# A nanobody against a sulfur carrier protein, one change at a time

Our target is the sulfur carrier protein from Marinagarivorans.

Here is the target sequence: MTTTINISINGERQDTAENNLAKLIATLNTGDQYAVARNGEFVPKRLHEETVLEDGDTLDIVTPVGGG

And here is the starting nanobody, numbered sequentially along its chain: QVQLVESGGGLVQAGGSLRLSCAASESISSLDAIGWFRQAPGPEREFVATIIWEDGGNYYRNSVKGRFTISRDNAKNTVYLQMNNMKPEDTAVYYCAALRPHPGNPGKTTQYWGQGTQVTVSS

Predicted complex (target, then binder):
């Protein structure tokens, strides 16, 4: 049974059936370099596969600038 | 236990610049991450910028790219946020935050927060 949750990603709300943070991020085409905060707190990458998102969660995904 | 002390906040006109500093009580090279969040009235804290030690990268919220630069001085255990071309929507309390691996449980982390420094951008 698939449950849809509503989450905010970088200020934009969306509905998703995917509540695993690692799998959700894999759908976003962010590439390999990013960092994530959930509800205003760091979530290190090693915890992404075990982080279960809930309805109403807010994600901030930060990425590098182009050109180094 | 890591203590973080922010400084450099204040009032600035739109288009202006400020530099925030975050001094850590311990070596910043032992942290997983150190960076900046901000809290405006109403919304939850926003992730602004961070340094991730694992890959050495600097990461930014899209709305600040090209305007804010995060940097570090390991000898002073200090991280900086240079904020240029500031806008009224940048008005917030800015918090320094650090992420440390839990020493007794490597699958856990501990997050530390500074007291915050107010940044106000007038139009």
């Amino acid at each position: 049974m698939t449950t849809t949750i509503n989450i905010s990603i970088n200020g934009e709300r969306q509905d998703t059936a995917e509540n695993n943070l690692a799998k959700l991020i894999a759908t976003l085409n962010t590439g390999d370099q990013y960092a994530v905060a959930r509800n205003g707190e760091f979530v290190p990458k090693r915890l992404h596969e075990e982080t279960v998102l809930e309805d109403g969660d807010t994600l901030d995904i930060v990425t590098p600038v182009g050109g180094g | 236990q890591v203590q973080l002390v922010e400084s450099g906040g204040g009032l600035v006109q739109a288009g202006g610049s400020l530099r925030l500093s975050c001094a850590a009580s311990e070596s910043i090279s032992s942290l997983d991450a150190i960076g900046w969040f901000r809290q405006a009235p109403g919304p939850e804290r926003e992730f602004v910028a961070t340094i991730i030690w694992e890959d050495g990268g600097n990461y930014y919220r899209n709305s600040v790219k090209g305007r804010f630069t995060i940097s570090r001085d390991n000898a002073k255990n200090t991280v900086y946020l240079q904020m240029n071309n500031m806008k009224p929507e940048d008005t917030a309390v800015y918090y320094c935050a650090a992420l440390r691996p839990h020493p007794g449980n490597p699958g856990k982390t501990t997050q530390y927060w500074g007291q915050g420094t107010q940044v106000t951008v007038s139009s």

Every structure and every effect on binding that follows is predicted by a computer model, not measured.

## 1. D32I

We begin in the binder's CDR1, where D32 forms a salt bridge with the target's R46. With isoleucine in its place, predicted affinity is lower. I32 only grazes R46, and the binder's F37 loses contact with target E41. A hydrocarbon side chain cannot pair with arginine's positive charge, which probably explains the drop. We keep the starting design as the parent sequence, the one that new variants are built on and compared with.

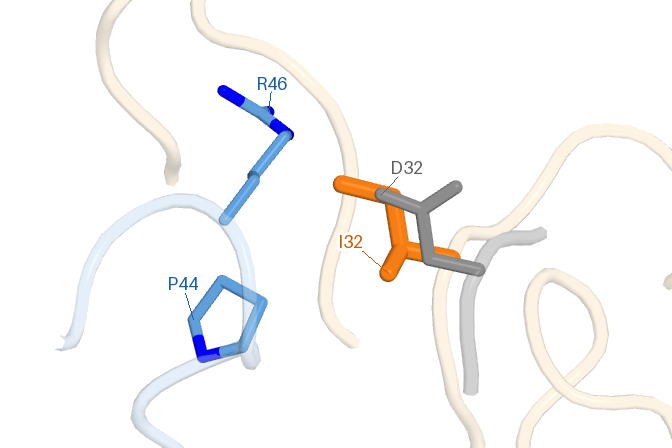
D32I near target P44 and R46, with the old side chain in gray, the new one in orange and target residues in blue. Dashes in these pictures mark polar contacts in a single prediction; the text goes by what most predictions agree on, which may be fewer bonds.

## 2. G35A

Staying in CDR1, we add a methyl group to G35, which just brushes target F42. The variant ranks about the same. The alanine hardly engages F42 either. Elsewhere, binder E44 gains a hydrogen bond to target T58, while binder I52 slips off target A35. The methyl seems tolerated but unhelpful, so glycine stays.

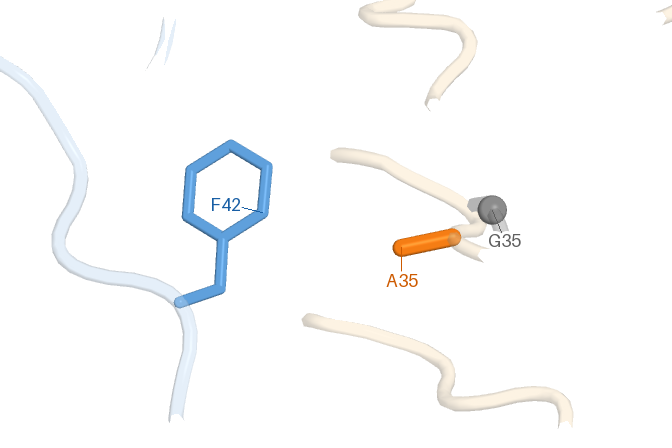
G35A beside target F42.

## 3. W53L

Now consider W53 in CDR2, a large aromatic residue with no consistent target contact. Replace it with leucine, and the nanobody is predicted to bind better. L53 has no consistent contact either. The bond from binder E44 to target T58 appears again, but it came with G35A too and brought no gain there, so the contacts don't explain this result. W53L joins the parent sequence.

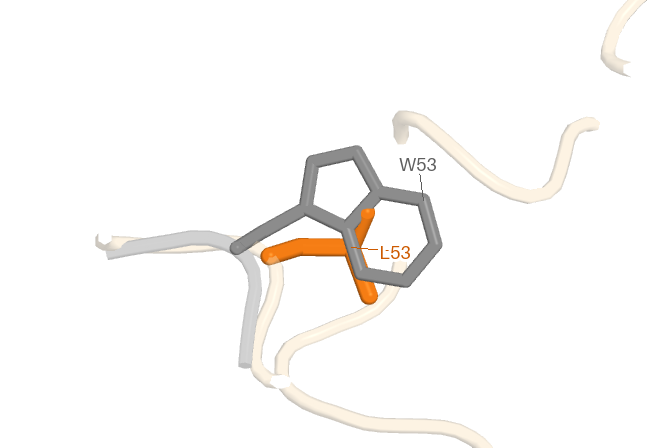
W53L, with no target residue near enough to draw.

## 4. Y59S

The ring of Y59, in CDR2, lies against target Q33, Y34, V62, T63 and P64. When we shorten it to serine, predicted affinity is much lower. S59 reaches only V62 and T63, and binder K65 no longer rests against T63. The tyrosine apparently covers a surface that a small polar side chain cannot span. We keep Y59.

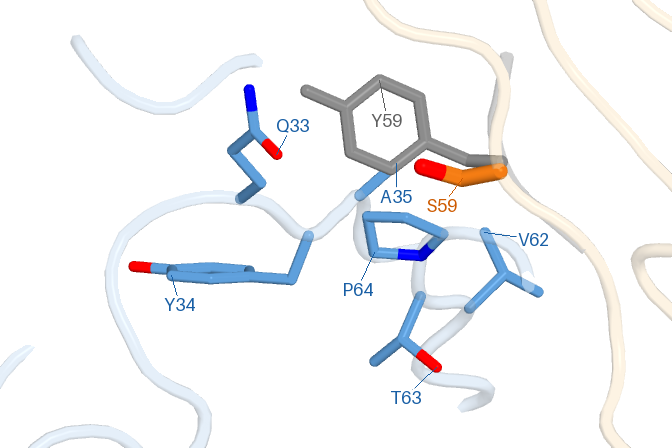
Y59S with target Q33, Y34, A35, V62, T63 and P64.

## 5. I52T

Also in CDR2, I52 sits against target A35, and here it becomes threonine. The ranking is essentially unchanged. T52 keeps the branched shape but makes only a glancing contact with A35, which suggests that this small hydrophobic contact contributes little. The parent sequence retains isoleucine.

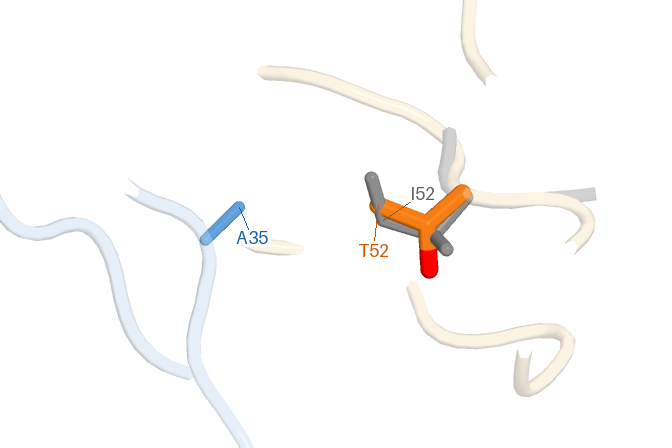
I52T beside target A35.

## 6. Y59H

Back at Y59, we try histidine on the surface formed by target Q33, Y34 and V62 through P64. This variant is predicted to bind worse. Notice that H59 touches all the same residues, so contacts alone don't account for the loss. Its smaller, more polar ring may cover them less well. Tyrosine stays.

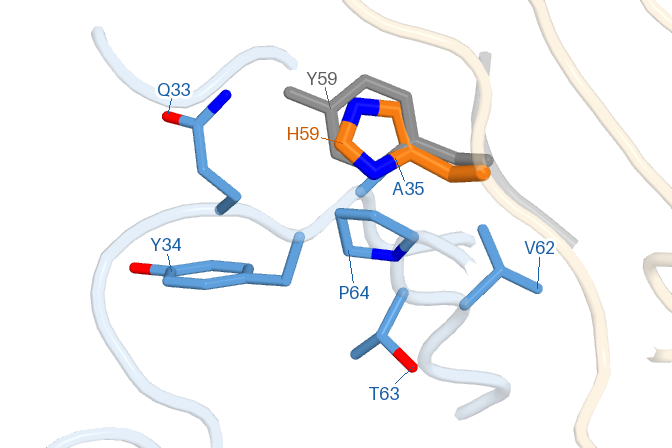
Y59H with target Q33, Y34, A35, V62, T63 and P64.

## 7. Y59F

What if Y59 keeps its ring against that same target surface and gives up only its hydroxyl? With phenylalanine, predicted affinity holds steady. F59 preserves the contacts with Q33, Y34, V62, T63 and P64. Taken with serine and histidine, this suggests that the large, nonpolar ring matters and the hydroxyl is dispensable. With nothing gained, we keep Y59.

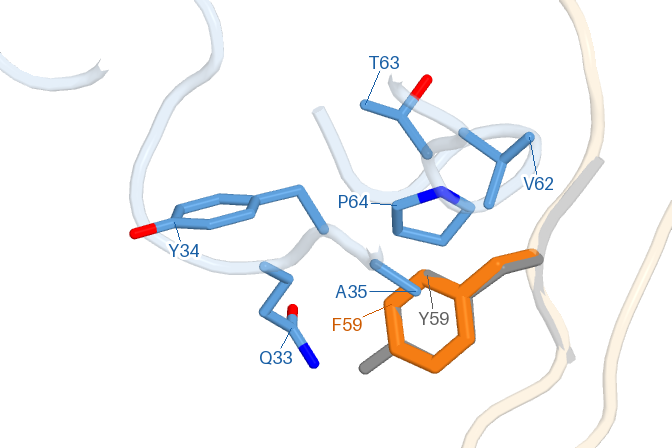
Y59F with target Q33, Y34, A35, V62, T63 and P64.

## 8. G107S

We move to CDR3 and put serine at G107, which lightly touches target L47. The variant ranks level with the parent sequence. S107 skims both L47 and target E50 without gripping either, perhaps because it is too short. We leave this change behind.

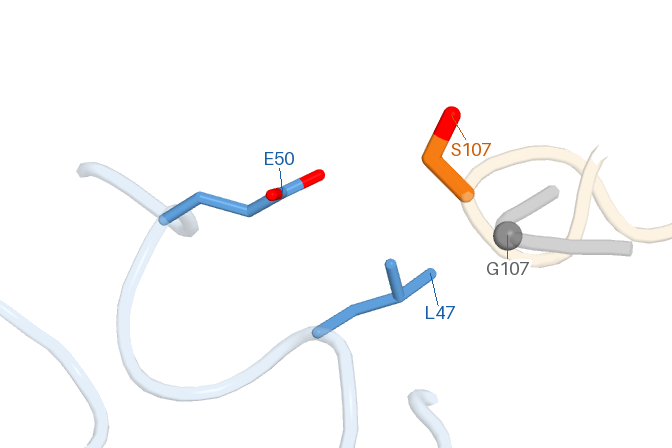
G107S near target L47 and E50.

## 9. N58A

N58, in CDR2, makes only passing contact with target T63, P64 and V65. Trimming it to alanine leaves predicted affinity about where it was. A58 retains just a faint contact with P64, so the asparagine's amide seems to do little for the interface. The parent sequence is unchanged.

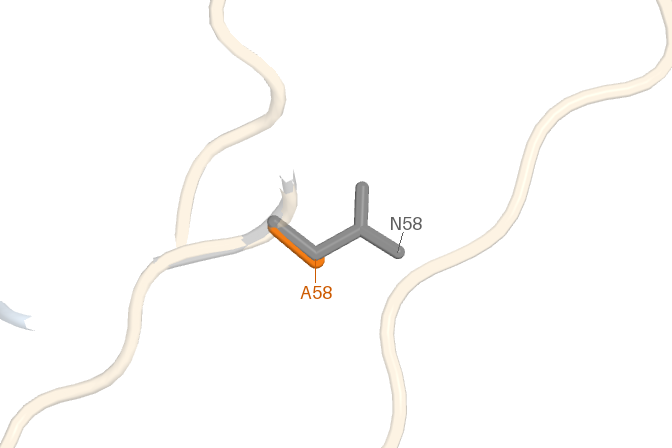
N58A, with no target residue within drawing range.

## 10. T50S

In CDR2, T50 rests against the ring of target F42, and serine removes its methyl group. The variant ranks lower. S50 still touches F42, and binder Y59 picks up target A35. However, binder R45 loses a hydrogen bond to the backbone of target G40, and binder F47 loses both its contact with target V36 and its backbone hydrogen bond to target D60. Threonine may help seat these framework residues, and we keep it.

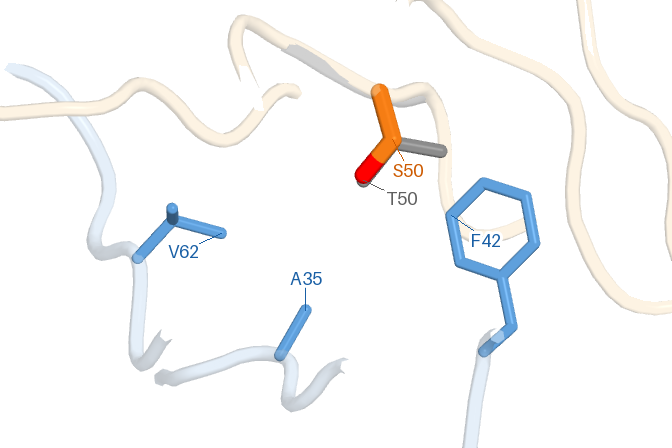
T50S with target A35, F42 and V62.

## 11. I52F

We return to I52, lying against target A35, and give it a phenylalanine ring. Predicted affinity is lower. F52 still contacts A35 and finds no new partner, so the contacts offer no clear cause. Since the smaller threonine was tolerated, the ring may simply be too bulky. Isoleucine remains.

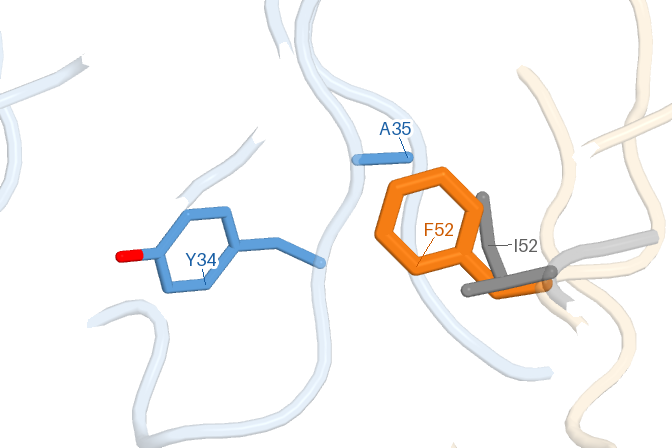
I52F near target Y34 and A35.

## 12. G107H

Now G107, with its slight contact to target L47, becomes histidine. This variant is predicted to bind better. H107 lies against target E50 and hydrogen-bonds to it. Histidine can donate a hydrogen bond to a carboxylate, and it plausibly has the reach that serine lacked. G107H joins W53L in the parent sequence.

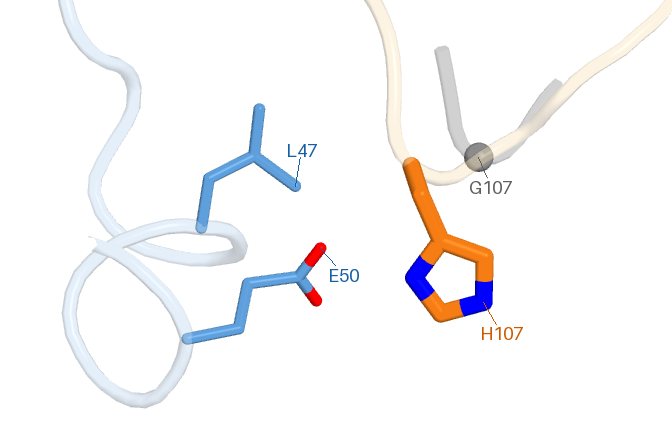
G107H near target L47 and E50, with the old binder superimposed on the new pose.

## 13. T50I

Next, T50, against target F42, trades its hydroxyl for an ethyl group to become isoleucine. The result ranks lower. I50 keeps the F42 contact, but binder I52 shifts from target A35 to F42, and binder Q111 stops packing against F42. The added bulk seems to disturb the arrangement around that ring. We keep threonine.

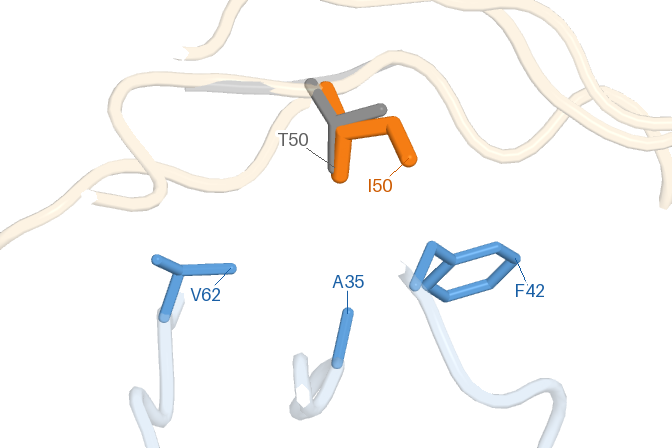
T50I with target A35, F42 and V62.

## 14. A97Y

At the base of CDR3, A97 only just touches target F42. With tyrosine here, the nanobody is predicted to bind far worse. The model cannot place this variant on the target with confidence, so we have no reliable new contacts to read. One possibility is that the large ring has no room beside F42. Alanine stays.

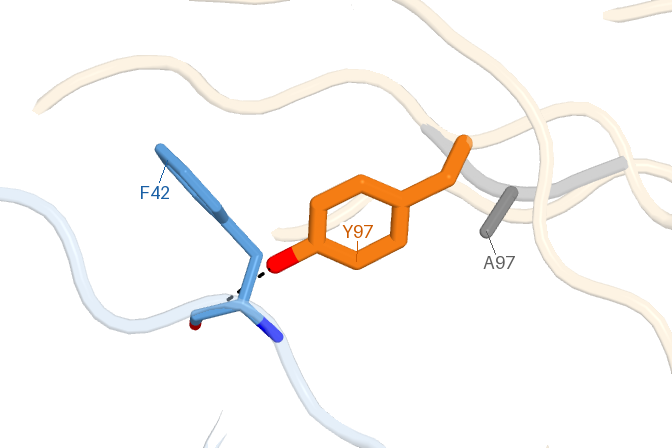
A97Y beside target F42.

## 15. T50M

Here we give T50, the neighbor of target F42, the long, flexible side chain of methionine. Predicted affinity is much lower. M50 touches target A35 as well as F42, and binder Y59 also gains A35, but binder R45 loses its hydrogen bond to the target's G40 backbone. More contact need not mean a better fit. With serine, isoleucine and methionine all ranking lower, this spot seems to suit threonine's particular size and shape, and we leave it alone.

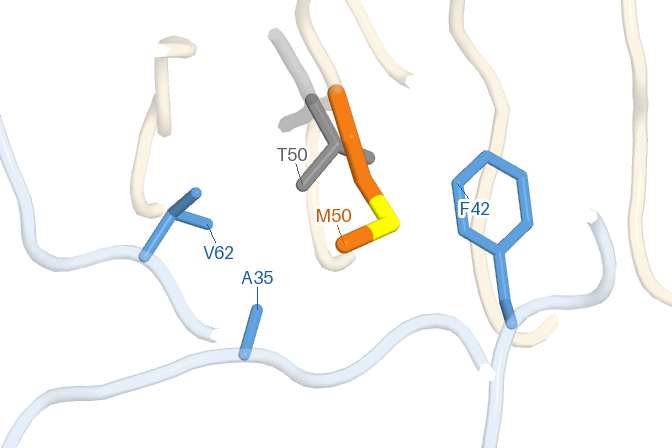
T50M with target A35, F42 and V62.

## 16. N58T

In the current parent sequence, binder N58 grazes target T63 and P64. Changing it to threonine makes no appreciable difference to the ranking. Like alanine, the threonine just brushes P64, again suggesting a permissive position at the edge of the interface. We keep N58.

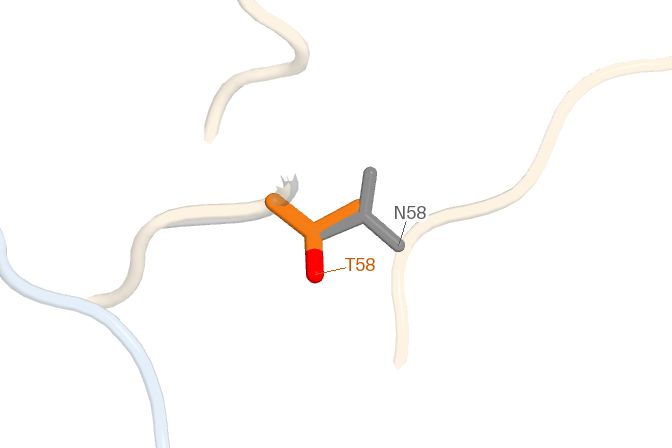
N58T, with no target residue close enough to show.

## 17. D32E

Binder D32 originally paired with target R46, but in this parent sequence it has no consistent target contact. We lengthen it by a methylene group to glutamate, and predicted affinity is higher. E32 forms the salt bridge with R46, although binder T50 no longer packs against target F42. The extra reach probably lets the negative charge meet the arginine more reliably, which fits the loss we saw with uncharged isoleucine. D32E is carried forward.

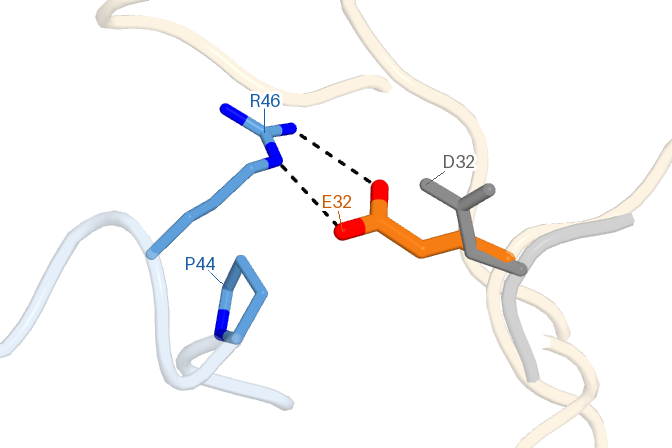
D32E near target P44 and R46.

## 18. P106K

In CDR3, P106 makes a backbone hydrogen bond to target R46. With lysine there, the nanobody is predicted to bind about equally well. K106 keeps the same bond, and because it comes from the backbone, the side chain probably matters little. Proline stays.

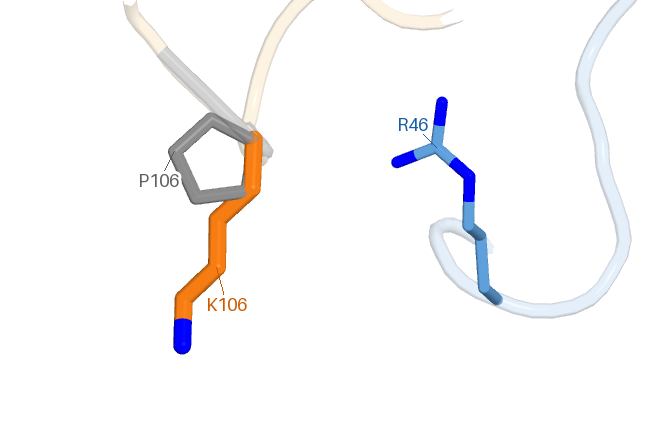
P106K beside target R46.

## What this target asks of a binder

Our best design carries D32E, W53L and G107H. It ranks far higher than the starting nanobody, and its interface is predicted with confidence.

Here is its sequence: QVQLVESGGGLVQAGGSLRLSCAASESISSLEAIGWFRQAPGPEREFVATIILEDGGNYYRNSVKGRFTISRDNAKNTVYLQMNNMKPEDTAVYYCAALRPHPGNPHKTTQYWGQGTQVTVSS

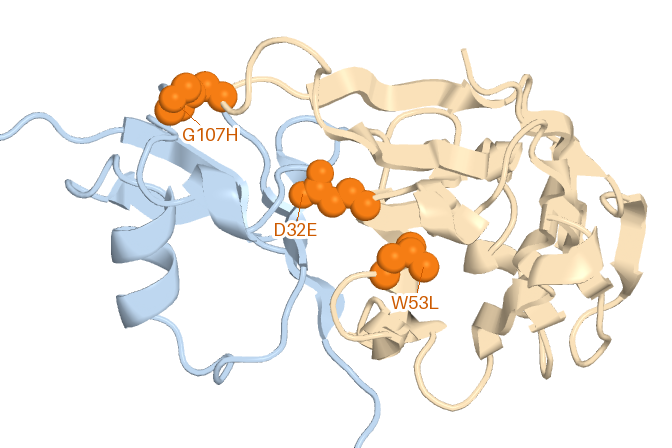
The final complex, with the target in pale blue, the binder in pale orange and the side chains that differ from the start as orange spheres.

So what do the predictions favor? First, they favor nonpolar cover for the target's strands and nearby loops. Binder position 59 wants tyrosine or phenylalanine over target Q33, Y34 and V62 through P64, and both serine and histidine fall short. Binder F37 and F47 also cover this face, and with A33, L99 and Q111 they surround target F42. Those residues were never varied, so their importance is inferred from contacts alone. The same goes for the salt bridge from binder R61 to target D60, and the hydrogen bonds from binder Y60 and K65 to target T63.

Second, they favor polar partners with enough reach: glutamate at binder position 32 for target R46, and histidine at 107 for target E50. Leucine is preferred to tryptophan at binder position 53, for reasons the contacts don't reveal, while positions 58 and 106 tolerate the changes tried.

Finally, the predictions argue against a hydrophobic replacement for the acid at 32, and against extra bulk near target F42 and A35. They favor a binder that keeps threonine at 50, stays small at 97 and avoids a large ring at 52.